# A minibinder against a hemerythrin-like domain

The binder covered a surface formed mainly by two helices and a neighbouring loop of a hemerythrin-like domain-containing protein from Micromonosporaceae. Leucine, valine and alanine made up its middle, and arginine and glutamate lined its edges.

Target sequence: MTTARQDVIDTLLGQHQQIKLLFAQVESATREHKQELFTELVATLAVHETVEQHLVHPLAERDLPDGPKVVPARLAEEDEARQALSALYAQGVADAGFDAQLAVLRDSVAAHAEAEEELEFLRLREVTDPAELARMEEVVRAAQLLAPSAAQPDAATGEARPLAGPPDEVFDRVRELLAQSAGEGGVRS

The starting design was a three-helix minibinder of 65 residues: SSEDLEKMKEAKRDLEEAIESDDDDEEEVKEQAAELIREAKRRGEEELAFEVFALLIKYLLKFFR

Predicted structure:
């Protein structure tokens, strides 16, 4: 269990595993629990992808030789995942087609995660100042505080679910929080 | 409870003062903010959790180029 050092790449890899587990949990759940887990999946993806868009992808685009080629593809995949989540939300977890469409999204997200790991994460670890990776890790960990914990719920009646609702609104809320915290929008696009 | 909310708002003000201090302790700021976010979530205080989150992220991003 002891890690001598953990950087942002290790943390992001762990989040990819958490997301894979959460897809499986939604698929196997029924009724109210399925809805709760789907809400958690949406919030988890929204936080994870928005942090990548604010911290990781800009760094990769700037500092990797093929970043300007690789990053737009990842951004397109993230937008497609957001749209698929919205479609799933509109259908509802009880709809007969929900599980089939969820499985398609699961596979797409898994492929997307693999591409990020191979084309961005491992490459960034090689070229990025360790101090910068450590600071990024702190921001990523702080962002996780908004997402529900799948493993150890402090979920009692009355606990807030900040990041519930239609996926487009959830993603917009997270993006707004990070943009306000980061200052202006003088960012590359 | 209303009393719990006021205690959390007081903790947020304490955090803001610590952030503005010339000799702030980074580890203490991070720890205080994280605990307050967790407590606000546990107590159903969504907007407070967002406010403390914004403070923490803004603080951490000060150290980026």
């Amino acid at each position: 269990m002891t890690t001598a050092r953990q950087d942002v790449i290790d943390t992001l890899l762990g989040q990819h595993q958490q997301i894979k587990l959460l897809f499986a949990q939604v698929e196997s759940a029924t009724r109210e629990h399925k809805q709760e887990l789907f809400t958690e999946l949406v919030a988890t993806l929204a936080v994870h992808e928005t942090v990548e868009q604010h911290l990781v992808h800009p760094l990769a685009e700037r500092d990797l030789p093929d970043g300007p080629k690789v990053v737009p593809a990842r951004l397109a995949e993230e937008d497609e995942a957001r749209q698929a989540l919205s479609a799933l939300y509109a259908q509802g977890v009880a709809d007969a087609g929900f599980d089939a469409q969820l499985a398609v999204l699961r596979d797409s997200v898994a492929a997307h995660a693999e591409a990020e790991e191979e084309l961005e994460f491992l490459r960034l670890r090689e070229v990025t100042d360790p101090a910068e990776l450590a600071r990024m890790e702190e921001v990523v960990r702080a962002a996780q505080l908004l997402a529900p914990s799948a493993a150890q719920p402090d979920a009692a009646t009355g606990e807030a679910r900040p990041l519930a609702g239609p996926p487009d609104e959830v993603f917009d809320r997270v993006r707004e929080l990070l943009a306000q915290s980061a200052g202006e929008g003088g960012v590359r696009s | 409870s209303s009393e719990d909310l006021e205690k959390m708002k007081e903790a947020k003000r304490d955090l803001e003062e610590a952030i503005e201090s010339d000799d702030d302790d980074e580890e203490e700021v991070k720890e205080q903010a994280a605990e307050l976010i967790r407590e606000a979530k546990r107590r159903g205080e969504e907007e407070l959790a967002f406010e403390v989150f914004a403070l923490l992220i803004k603080y951490l991003l000060k150290f980026f180029r």

All structures and binding outcomes here came from computation, and none was measured. Each step made substitutions in the best design so far, called the template, and was compared with it.

## The binder's tail and contact helices

Step 1 put isoleucine in place of Lys30, phenylalanine in place of Ile37, glutamine in place of Phe63 and tyrosine in place of Phe64. Predicted binding was much weaker, and the template stayed. On binder helix 2, Lys30 had formed a salt bridge with target Glu138, and Ile37 had rested on target Leu145. Both phenylalanines had lain against target Arg135. The variant could not be placed reliably, leaving the cause open.

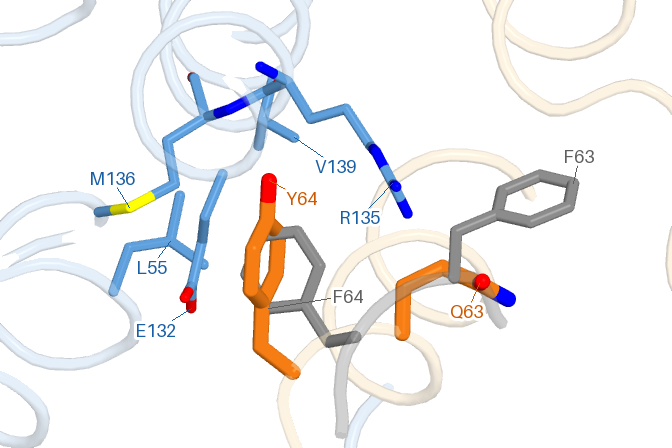
Tyrosine in place of Phe64 and glutamine in place of Phe63 near target Arg135 and Met136, with old side chains gray, new ones orange and target residues blue. Here and below, any dashes link polar atoms that lie close in one sampled model; the text follows the consensus of the predictions, so the two can differ.

Step 2 combined isoleucine in place of Gly44, leucine in place of Glu46, asparagine in place of Ile57 and tyrosine in place of Phe64. It came out behind in the prediction and was dropped. Gly44 and Glu46 had sat by the target's loop, while Ile57, on helix 3, had met target Val139, Leu178 and Ser181. A polar amide may have suited that largely nonpolar patch poorly, but there was no dependable model of the complex to check.

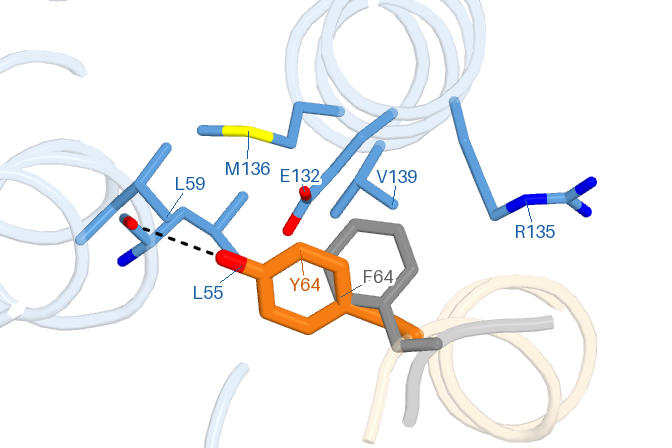
Tyrosine in place of Phe64 near target Leu55, Arg135 and Met136.

Step 3 tried glutamate in place of Phe64 alone. Predicted binding was about the same, so the template remained. This tail residue lost its contact with target Met136 but stayed against target Arg135 and gained a backbone hydrogen bond to it. The ring appeared dispensable.

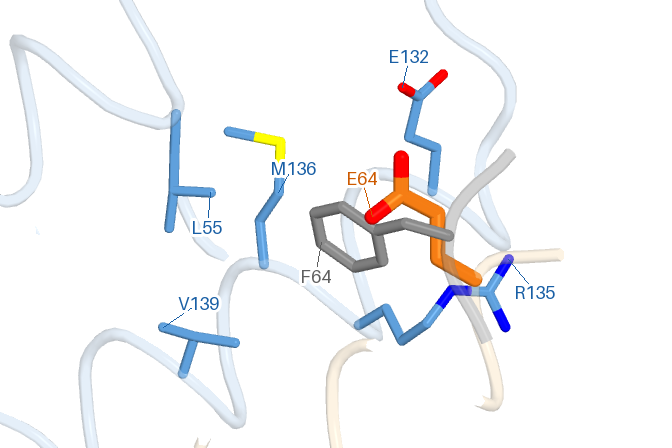
Glutamate in place of Phe64 beside target Arg135 and Met136.

## The nonpolar middle and its rim

Step 4 put valine in place of Phe53, on helix 3. The modelled interface improved greatly, and this became the template. The ring had touched target Ala143, Leu146, Leu177 and Leu178, whereas valine met only Leu145 and Leu146. The binder shifted, bringing Ile57 onto target Ala143 and Leu60 onto target Arg135, while giving up some contacts with the target's loop and Arg173. The smaller side chain probably let the helix seat better.

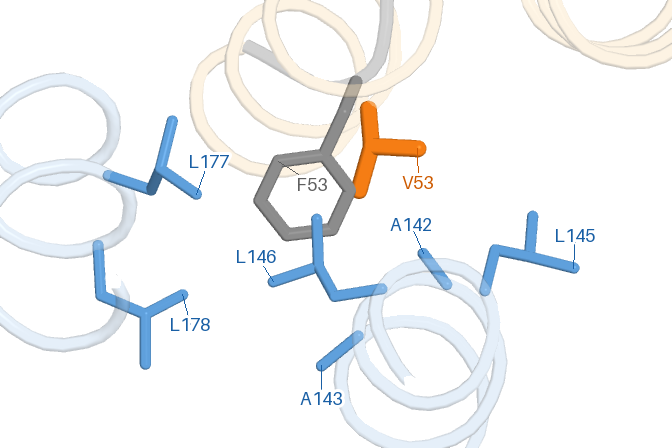
Valine in place of Phe53 among target Leu145, Leu146, Leu177 and Leu178.

In step 5, arginine in place of Lys41 had essentially no predicted effect and was not kept. From helix 2, both side chains hydrogen-bonded to the backbone of target Leu145. Arginine traded packing on that leucine for target Pro148, and binder Phe64 reached target Leu55, without evident benefit.

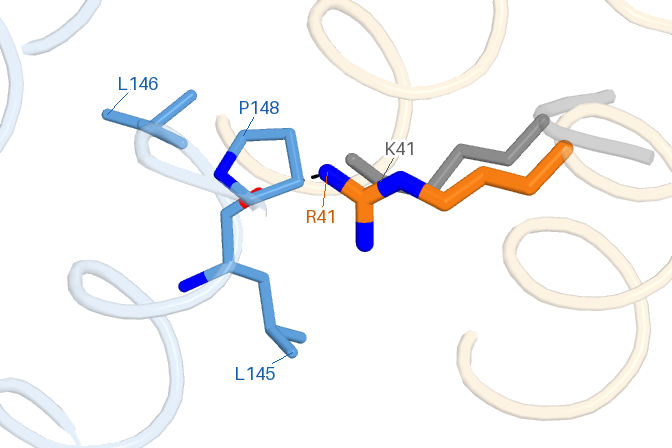
Arginine in place of Lys41 near target Leu145 and Pro148.

With phenylalanine in place of Lys30, step 6 was expected to be a stronger binder and became the template. The salt bridge to target Glu138 gave way to packing against that residue and its neighbour Val139. As the binder moved, Ile37 reached target Ala142, and Glu26 settled against target Arg135, away from the like charge of target Glu138. Added nonpolar contact and reduced repulsion may both have helped.

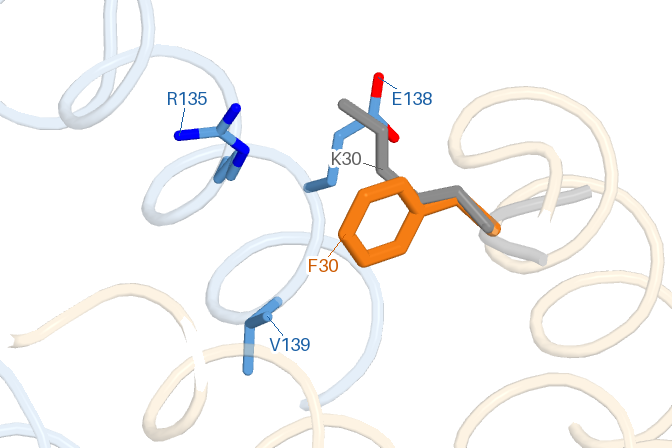
Phenylalanine in place of Lys30 by target Glu138 and Val139, with the old binder laid onto the new pose.

Step 7 introduced isoleucine in place of Leu15, arginine in place of Phe30, threonine in place of Ile37 and glutamate in place of Phe50. The predicted effect was strongly negative, and none was retained. Phe50, on helix 3, had nestled among target Val47, Leu146, Leu163, Val174, Leu177 and Leu178. Glutamate kept only part of that packing, though it paired with target Arg173. Arg30 restored the salt bridge to target Glu138, Thr37 lost target Ala142, and position 15 made no lasting contact. A charge in the hydrophobic pocket was a plausible cause, but was not tested alone.

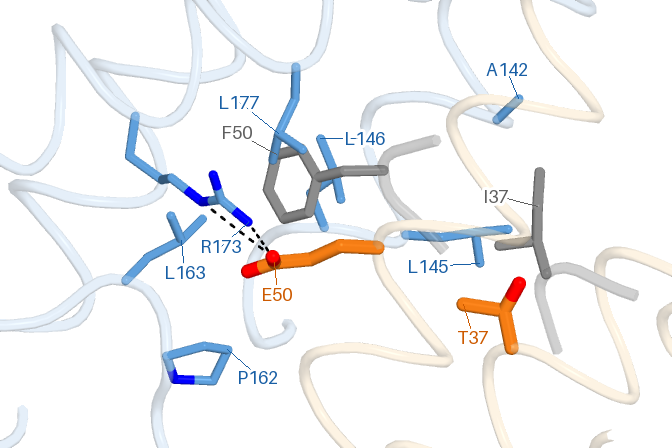
Glutamate in place of Phe50 and threonine in place of Ile37 near target Leu145, Leu146 and Arg173.

Step 8 brought arginine in place of Glu26, glutamine in place of Lys41, tyrosine in place of Phe50 and lysine in place of Leu61. It came out ahead in the prediction, and all four entered the template. Arg26 formed a salt bridge with target Glu138, despite lying near target Arg135, the old glutamate's partner. The hydrogen bond from position 41 moved from the backbone of target Leu146 to that of Leu145.

Tyr50 packed less widely than phenylalanine but hydrogen-bonded to the backbone of target Arg173 and Leu177. Where Leu61 had only grazed target His54, lysine hydrogen-bonded to it and to the backbone of target Leu178. The binder also shifted, carrying Phe30 onto target Arg141, Ala142 and Leu145. This step could not show which substitution was responsible.

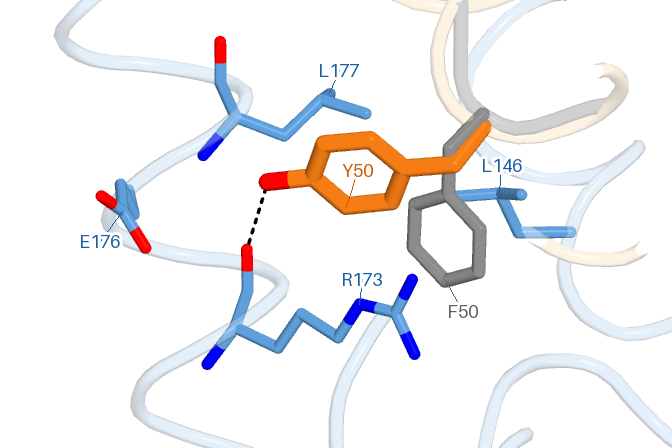
Tyrosine in place of Phe50 by target Arg173 and Leu177, with the old binder laid onto the new pose.

Step 9 put tyrosine in place of Glu27, alanine in place of both Val53 and Lys58, and proline in place of Leu60. Predicted binding was far weaker, and the template stood. The binder adopted a different pose. Position 27 lost its salt bridge to target Arg141, position 53 left target Leu146 and Leu177 for Ala142, and position 58 left target Ser181 for Ala182 and Gly185. Pro60 lost the leucine's packing on target Glu138 and Val139. Lacking a backbone amide hydrogen, proline may also have disrupted helix 3.

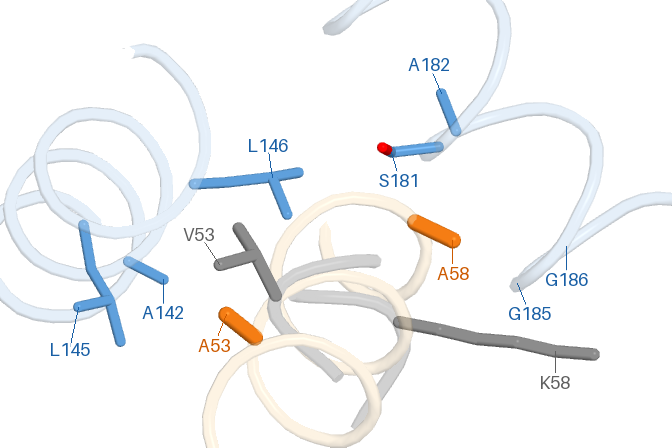
Alanine in place of Val53 and of Lys58 near target Ala142, Leu146, Ser181 and Ala182.

## Along helix 3 and into the tail

Step 10, leucine in place of Phe64, came out level in the prediction and was not adopted. Leucine still covered target Arg135 and Met136 but no longer reached target Leu55 or Val139. Binder Arg65 gained a backbone hydrogen bond to target Glu132 while approaching the like charge of target Arg62. Gains and losses may have cancelled.

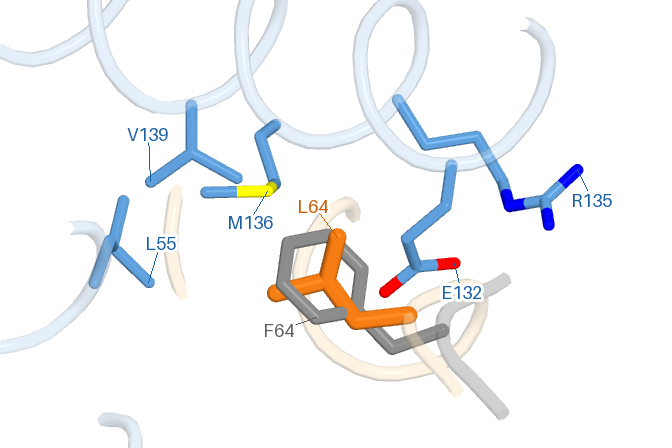
Leucine in place of Phe64 near target Leu55, Arg135, Met136 and Val139.

Step 11 combined phenylalanine in place of Glu46, leucine in place of Tyr50, valine in place of Leu56 and threonine in place of Lys61. The modelled interface deteriorated sharply, and the variant was set aside. In the template, Glu46 had leaned on target Pro162 and Leu56 on target Ala142, while Tyr50 and Lys61 had supplied hydrogen bonds. The shorter side chains at 50, 56 and 61 perhaps fell short of their partners, but no trustworthy arrangement emerged to confirm this.

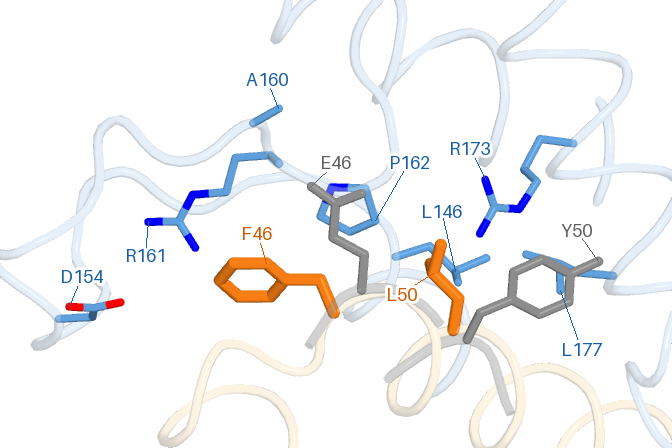
Leucine in place of Tyr50 and phenylalanine in place of Glu46 near target Pro162, Arg173 and Leu177.

Step 12 put arginine in place of each of Ala49, Tyr50, Ile57 and Lys58. It was expected to be a much weaker binder and was discarded. Ala49 had brushed target Leu146, Tyr50 had held target Arg173 and Leu177, and Lys58 had touched target Ser181. Ile57 had spanned both target helices, including Val139, Ala143 and Leu178. The variant's placement was uncertain, but long, charged side chains were probably hard to bury here.

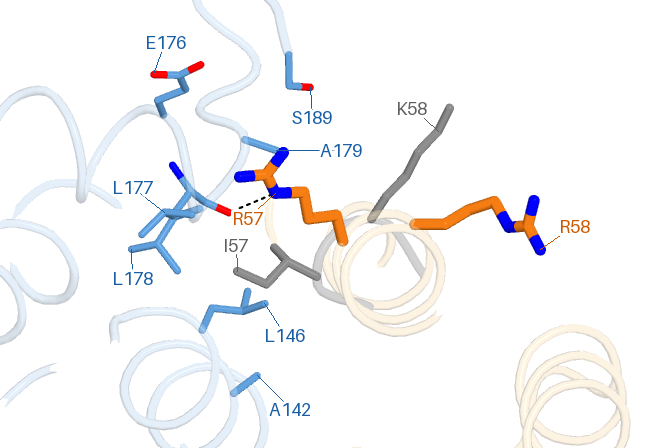
Arginine in place of Ile57 and of Lys58 near target Ala142, Leu177 and Leu178.

In step 13, proline in place of Glu46 left predicted binding about unchanged, and the template stayed. Proline kept the contact with target Pro162 and added target Ala160, and binder Gln41 also reached Pro162. Proline is often tolerated at the start of a helix, which may explain why it cost nothing evident here.

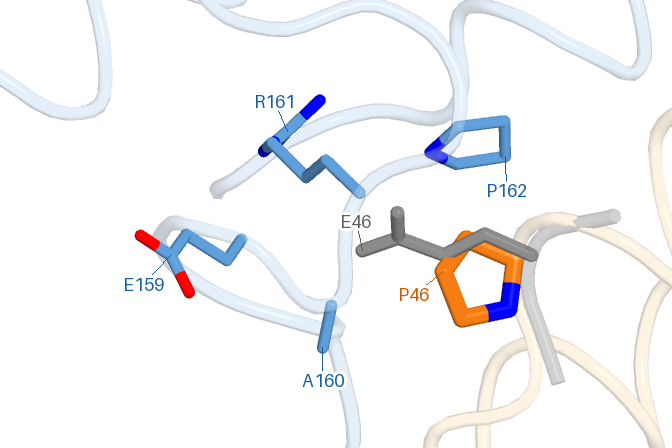
Proline in place of Glu46 beside target Ala160 and Pro162.

Step 14 tried leucine in place of Phe63. The predicted effect was neutral, and phenylalanine was retained. At the end of helix 3, either side chain only skimmed target Arg135, so little seemed to be at stake.

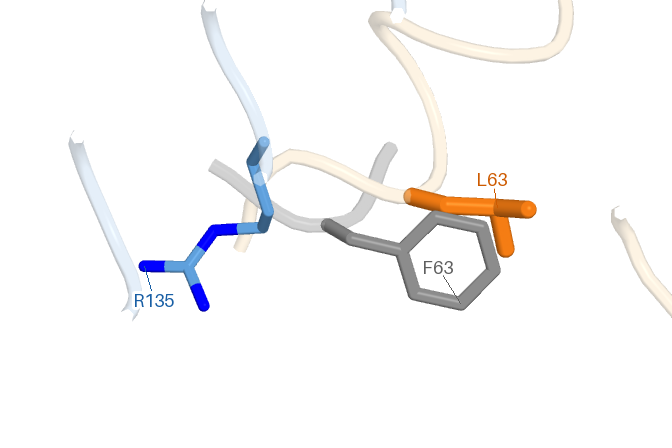
Leucine in place of Phe63 beside target Arg135.

Step 15 put phenylalanine in place of Tyr50. The modelled interface held about steady, and the template kept tyrosine. The hydrogen bonds disappeared with the hydroxyl, but the ring stayed against target Arg173 and Leu177 and added target Leu146 and Leu163. Packing apparently compensated, suggesting that the hydroxyl was not essential to the gain in step 8.

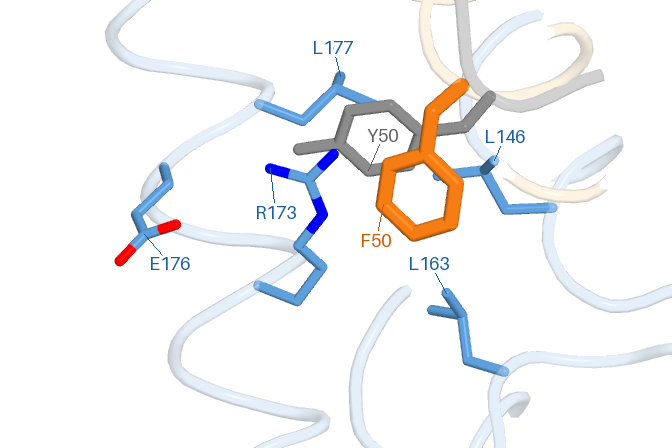
Phenylalanine in place of Tyr50 among target Leu146, Leu163, Arg173 and Leu177.

## The whole interface

The best design came from step 8, with predicted binding far stronger than at the start. It carried Arg26, Phe30, Gln41, Tyr50, Val53 and Lys61.

Final sequence: SSEDLEKMKEAKRDLEEAIESDDDDREEVFEQAAELIREAQRRGEEELAYEVVALLIKYLKKFFR

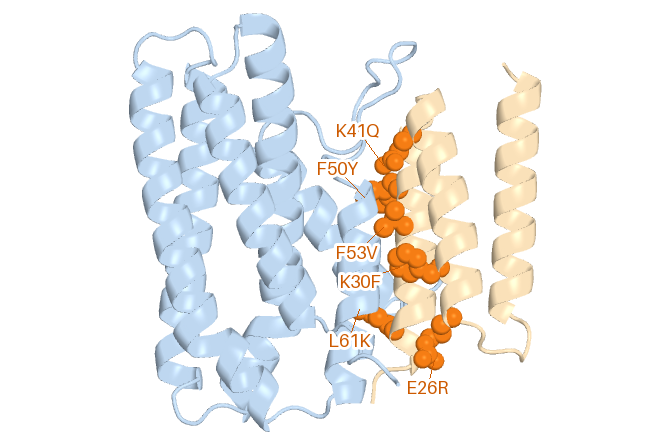
The final complex, with the target pale blue, the binder pale orange and side chains that differ from the start as orange spheres.

The predictions favored a nonpolar face on helix 3 lying across both target helices. Single substitutions supported valine over a bulky ring at binder position 53 and, on helix 2, phenylalanine over lysine at 30. Tyrosine and phenylalanine served about equally at 50. Contacts and combined substitutions suggested, less firmly, keeping aliphatic side chains at 37, 56, 57 and 60.

Around that core, the favored design paired Arg26, Glu27 and Glu47 with target Glu138, Arg141 and Arg173, respectively, and offered hydrogen-bond donors at 41 and 61. Binder positions 46, 63 and 64 tolerated the single substitutions tried. The predictions argued against charged or small polar residues at 57, charge at 50 and proline at 60, although each was seen only alongside other substitutions.